Designing a minibinder against a flavin reductase like protein

The target is a flavin reductase like domain-containing protein from Mycobacteriales.

Target sequence: MTYKQPLPENRRIDDAGVDLLHADDPVSRTVQGEAIADAYRSAFRNHPGGVAVITADAGAGPAGLTATSVVSLSVDPPLIGFSLSSQSSAAPTIAVADSVMIHLIDPDSLEVAQRFATSGIDRFADASQWHTLPTGEPIVHGVRRWMRAQVVERTTAGTATVIIAQVMEMPANLHEIDARGDDPGALVYHDRGWFVLTDNSRLESRSA

Starting binder sequence: MKEVTKLLKQGKLEEAIKVAKKYLKKEQEKFKKEHPEVTDPGELRKHHLKILADMMKEFEKLEREARQ

Predicted starting complex, target first:
């Protein structure tokens, strides 16, 4: 039995001499169906993302990954959301964990982000770089901004799992960290590369 | 794993996960009993995570089938 592929569609035929047929197509060229996958990947490769490291332990030991999908959903209650690809070695753990750690990565912690983005290594091999919280989650050392969150919802979306979690605990001294003025900048992942935004990257605001 | 399939067909995802975690714990205890010579934390972690990954492959297959 052989698979049949969908036929390409989206062909236009002009009938010369009719003004209705001169109506501009507001979308000049599009892709549909299976062809969308390549355009989709290209579009998101060029969309810059903030960097987080997500860690969890579902009873099989610590696992974690670097993600660019963490978003703020709500302040009250404090909710975050993120998606997991099924291809990550940490996805099986995070998909079933009751709670997770979210580490918001800045340039001082670039090594952490790169470690948790590297395939084929034990990301937890050096026991001095992490420890287990009393609540059971693995926390990675050297990250200023972290959150402990309980999973409140998980949903399958295509080949991904979408996780919504309520933040239960954060560092007490975040206001002091933000106020010090010794800001290392923002870490950004874009086009398969790591970038830093600093005050030198700041663009002029519009004056109204 | 038949209980997991039944719960998934009923749309009870969180309950199915709890049952899967119970099987995970049983498999981990079996590994420790069968391989008492493995004491290095990194090696134990590698094996336990593989057990979880294999179970989750089956879980995801059952979840897809339950949606049909």

All structures and binding effects described here come from computation rather than measurement.

Problem: What does I17K, in the binder's second helix, do to the starting design?

Solution: It is predicted to weaken binding greatly. I17 rests against the target's V96 and R154, whereas the mutant cannot be placed reliably on the target. Lysine probably suffers from bringing a positive charge beside a nonpolar valine and a positive arginine.

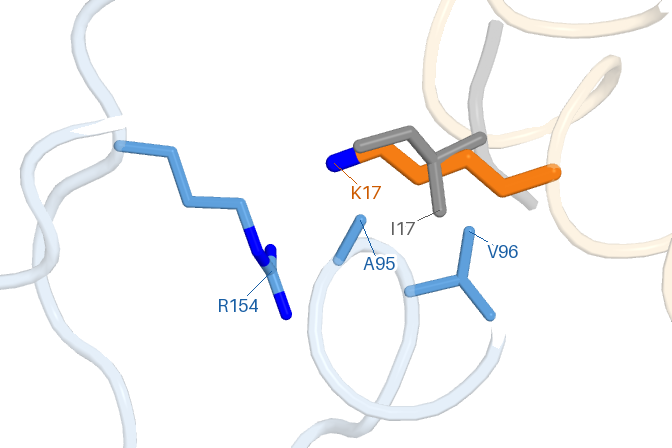
I17K beside target A95, V96 and R154, with the old side chain gray, the new one orange and target residues blue. In every panel, a dashed line is a polar contact in that particular model; the text counts only contacts that most of the models share.

Problem: How does Q28Y/R45H, spanning the second and third helices, compare with the start?

Solution: It is far inferior by the score. Originally, Q28 hydrogen-bonds to the backbone of target G59, while R45 lies against target P62, forms a salt bridge with D122 and hydrogen-bonds to the F124 backbone. The mutant has no dependable binding geometry. The rings may be unable to reproduce these polar contacts, though either replacement could be responsible.

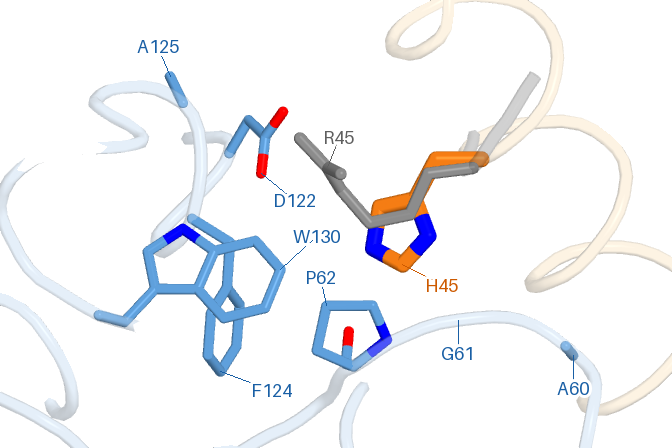
R45H, overlaid on the earlier design's pose, near target P62, D122 and F124.

Problem: What if the third helix receives R45L/L52R?

Solution: Affinity is expected to fall sharply, and the bound arrangement becomes uncertain. Leucine cannot make the polar contacts of R45, and arginine puts a charge where L52 nestles among target A60, P92 and T93. Either change could be costly.

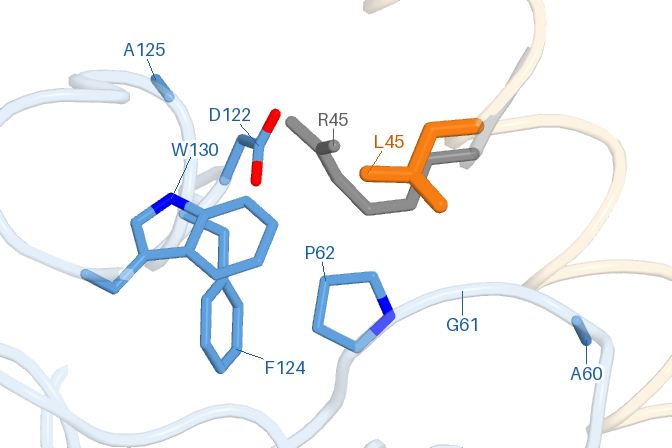
R45L, superimposed on the earlier pose, with target P62, D122 and F124.

Problem: How does A20F, in the second helix, fare?

Solution: It is predicted to strengthen binding greatly. A20 has no lasting contact with the target, but phenylalanine reaches target V96. The larger side chain plausibly covers nonpolar surface that alanine leaves open. This mutant becomes the best design so far, and A20F is carried forward.

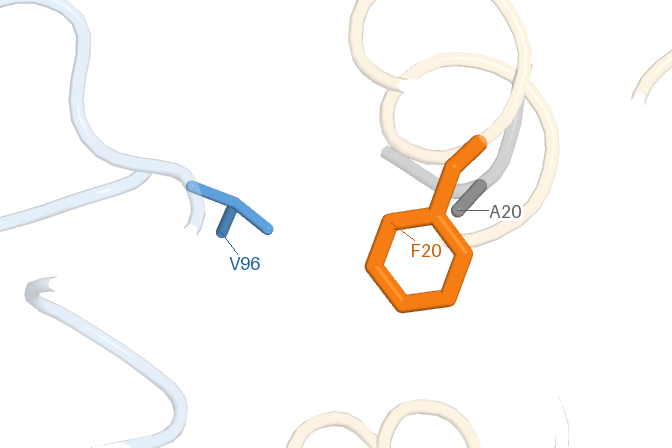
A20F beside target V96.

Problem: With F20 in place, what follows from L49E/A53L in the third helix?

Solution: The mutant is far inferior by the score. L49 ordinarily meets target A60 and A53 meets target P92, but now no reliable complex emerges. A carboxylate may be unwelcome at the first site, or leucine too bulky at the second.

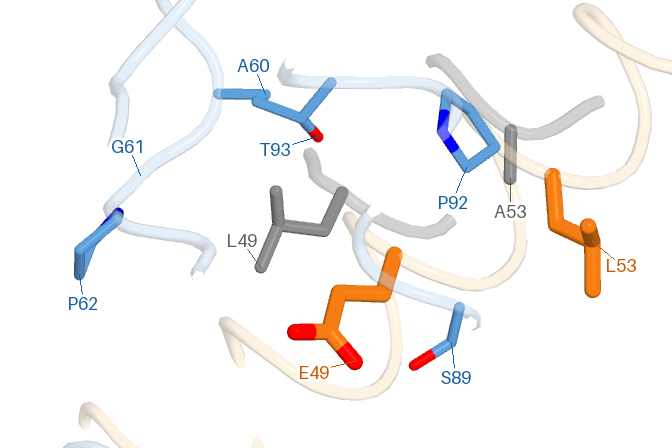
L49E/A53L with target A60, S89, P92 and T93.

Problem: What is the effect of R45F/R67A, both in the third helix?

Solution: Predicted binding is much weaker. In the best design so far, R45 lies along target G61 and P62, while R67 only grazes target T156. The mutant's placement is unresolved. The closer involvement of R45 makes its replacement the likelier cause, but the two effects are not separated.

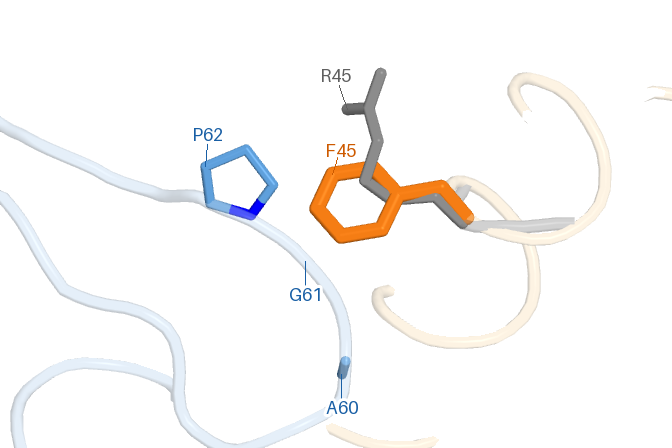
R45F, laid onto the earlier pose, beside target A60, G61 and P62.

Problem: What happens with M56I, an exchange of nonpolar residues in the third helix?

Solution: Expected affinity is essentially unchanged. M56 contacts target P92 and V96, and isoleucine keeps only P92. The position seems to tolerate a shorter, branched side chain, perhaps because other binder residues also cover V96. M56 stays.

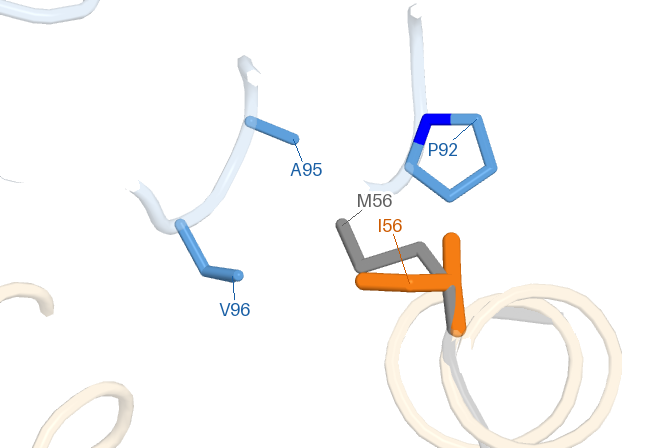
M56I near target P92, A95 and V96.

Problem: How does the design respond to E14Q in the second helix?

Solution: This replacement is expected to reduce affinity. E14 forms a salt bridge with target R154, whereas the similarly sized but neutral glutamine finds no steady partner. The charge therefore appears useful. Elsewhere, binder R45 gains packing and a backbone hydrogen bond with target F124, without making up the difference.

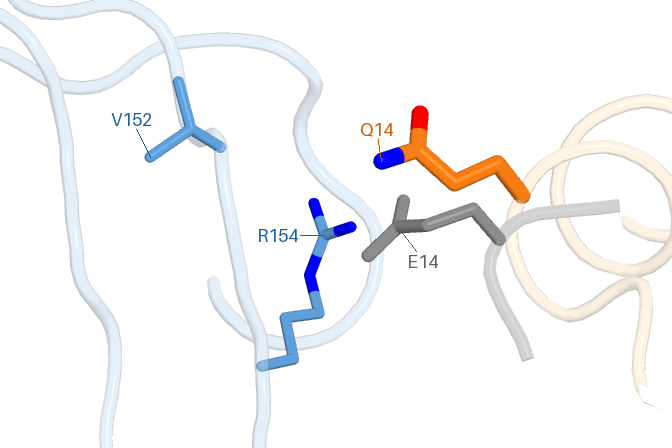
E14Q with target V152 and R154.

Problem: Where does I17T/A53I, changing the second and third helices, stand?

Solution: By the score, it is far inferior. T17 still meets target V96 and R154, and I53 still meets P92, but the binder shifts. Its L52 gains contact with target V96, while Q28 loses its hydrogen bond to G59 and R45 leaves G61 and P62. Altered side-chain shapes seem to draw the binder away from this target loop, even though the local contacts survive.

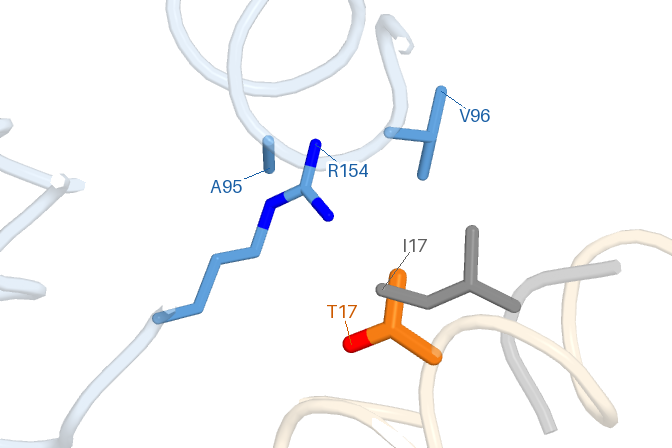
I17T beside target A95, V96 and R154.

Problem: What comes of A53W/R67N in the third helix?

Solution: A large loss of affinity is predicted. W53 contacts target P92, as alanine does, and N67 gives up the glancing contact of R67 with target T156. These small differences do not explain the result, although tryptophan's bulk is a possible cause.

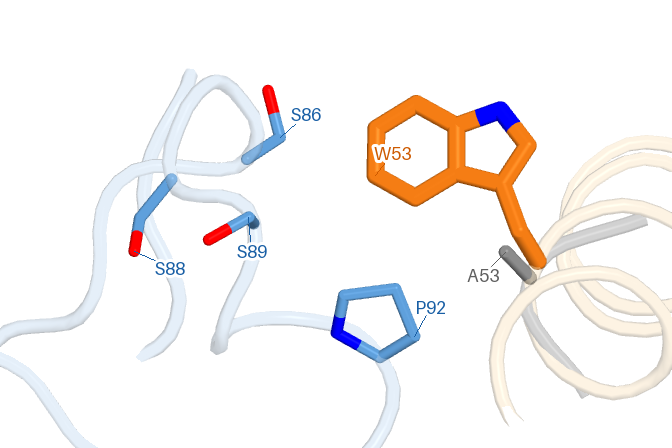
A53W near target S86, S88, S89 and P92.

Problem: What does K21G do in the second helix?

Solution: It is predicted to weaken binding severely. K21 hydrogen-bonds to the backbone of target V96 and forms a salt bridge with D98, and with glycine no convincing bound position is found. Glycine lacks the charged side chain and also tends to destabilize helices, so both effects may contribute.

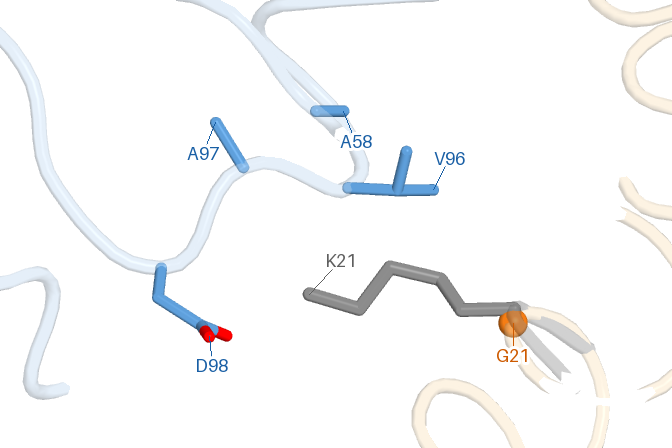
K21G, overlaid on the earlier pose, with target V96, A97 and D98.

Problem: Suppose the second and third helices take L24F/L49V. What changes?

Solution: Expected affinity drops steeply. L24 only skims target A58, whereas F24 settles against A60. Meanwhile, position 49 leaves A60 and merely brushes target S89. Binder L52 also loses A60, and Q28 loses its hydrogen bond to target G59. The new aromatic contact apparently cannot compensate for the disturbed fit along this loop.

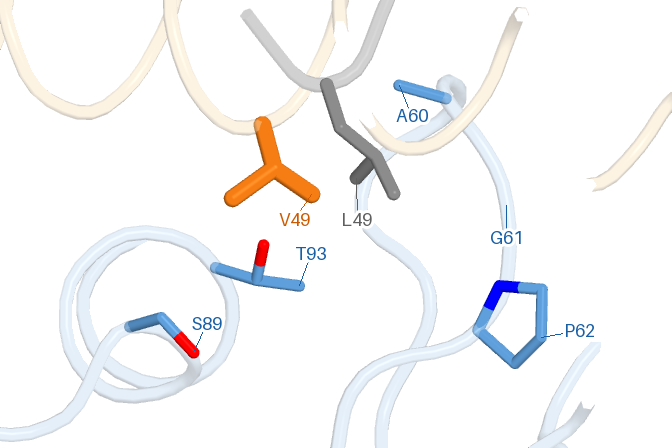
L49V with target A60, G61, S89 and T93.

Problem: How does K21E/R45P, in the same two helices, turn out?

Solution: It is far inferior by the score, with no trustworthy placement. Glutamate puts a negative charge where K21 pairs with target D98 and bonds to the V96 backbone. Proline removes the long side chain lying along target G61 and P62 and may distort the helix. Either could account for the loss.

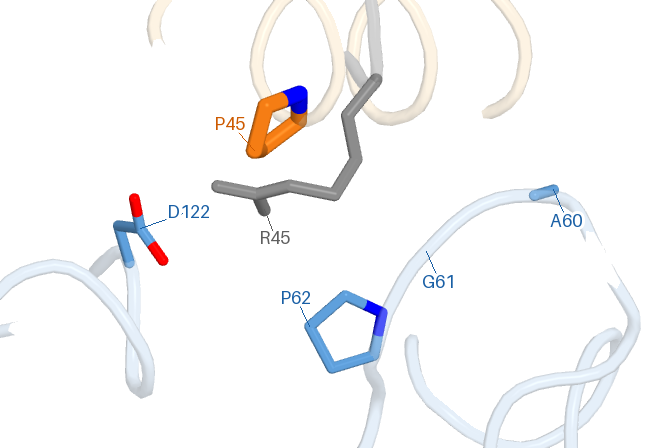
R45P, superimposed on the earlier pose, near target G61, P62 and D122.

Problem: What about L49R alone, in the third helix?

Solution: Binding is predicted to weaken greatly. Leucine's packing against target A60 gives way to a hydrogen bond with S89. Binder R45 loses target G61 while gaining packing and a backbone hydrogen bond at F124. New hydrogen bonds seem a poor trade for leucine's nonpolar fit, a reading consistent with the mutants containing L49E and L49V.

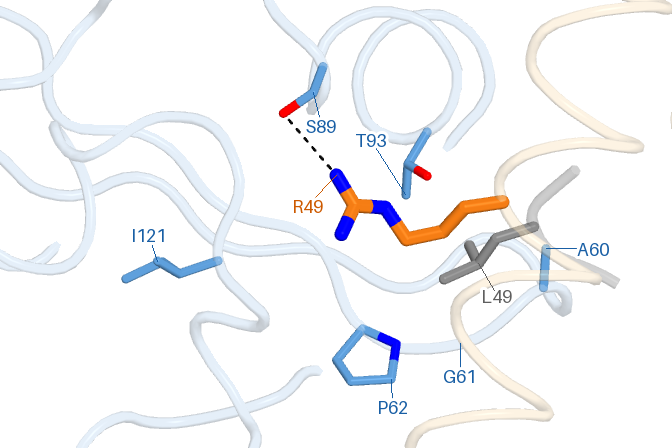
L49R among target A60, G61, P62 and S89.

Problem: What results from R45K/H48R in the third helix?

Solution: The pair is expected to reduce affinity substantially. R45 ordinarily covers target G61 and P62, and H48 sits against A60, but the mutant's binding geometry is uncertain. Keeping a positive charge at position 45 is not enough in this combination. Shape may matter at either site.

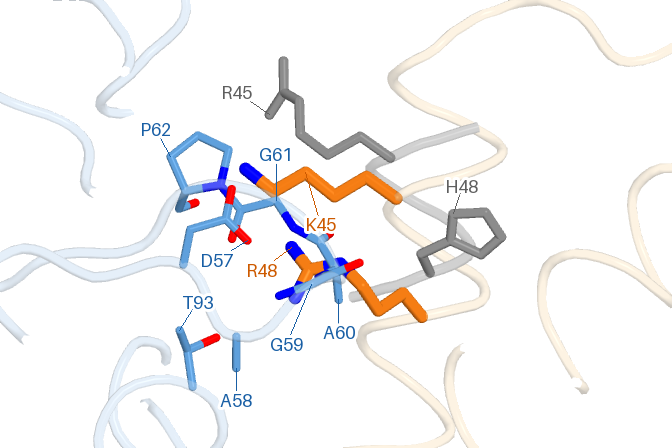
R45K/H48R, laid onto the earlier pose, with target A60, G61 and P62.

Problem: How does G42R/E60R, also in the third helix, compare?

Solution: It is superior by the score, and both replacements are kept. Neither G42 nor E60 has a steady target contact. R42 likewise has none, and R60 only brushes target A95 and T161, so contacts explain little. Replacing glycine might stabilize the helix, or the added positive charge might help, but neither replacement can be credited alone.

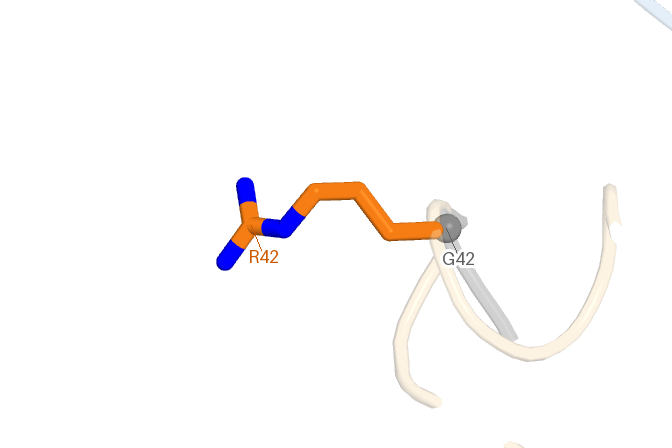
G42R, with no target residue near enough to be drawn.

The best design overall is A20F/G42R/E60R, which is predicted to bind far more strongly than the start and has a confidently modelled interface.

Final sequence: MKEVTKLLKQGKLEEAIKVFKKYLKKEQEKFKKEHPEVTDPRELRKHHLKILADMMKEFRKLEREARQ

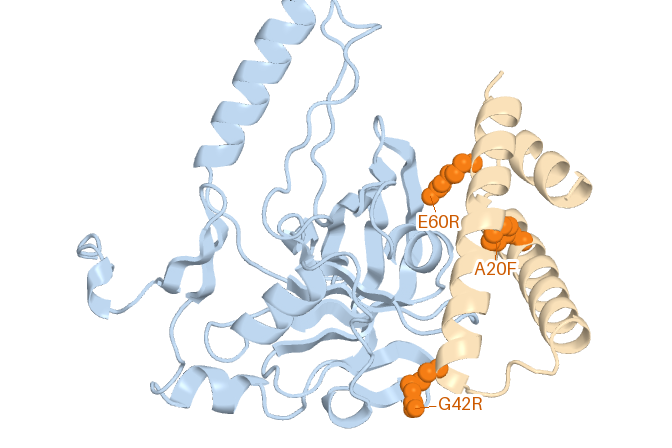
The final complex, with the target pale blue, the binder pale orange and the side chains of A20F/G42R/E60R as orange spheres.

What, then, does this target want from a binder? The predictions favor nonpolar coverage of target P92 and V96 by binder I17, F20, L52 and M56. Phenylalanine at position 20 gives the clearest gain, and isoleucine is tolerated at 56. Beside this patch they favor complementary charges: an acidic E14 for target R154, against which binder L13 and I17 also rest, and a basic K21 for target D98 and the V96 backbone.

Along the target loop from G59 to P62, the predictions favor keeping the binder's hydrogen-bonding Q28, long R45, ring-bearing H48 and nonpolar L49 and L52. Arginines at binder positions 42 and 60 are favored as a pair, for unclear reasons. The changes to avoid are a positive charge at 17 or 49, removal of the lysine at 21 and loss of the negative charge at 14. Enlarging A53 and replacing R45 also look unfavorable, although that evidence comes only from mutants with paired replacements.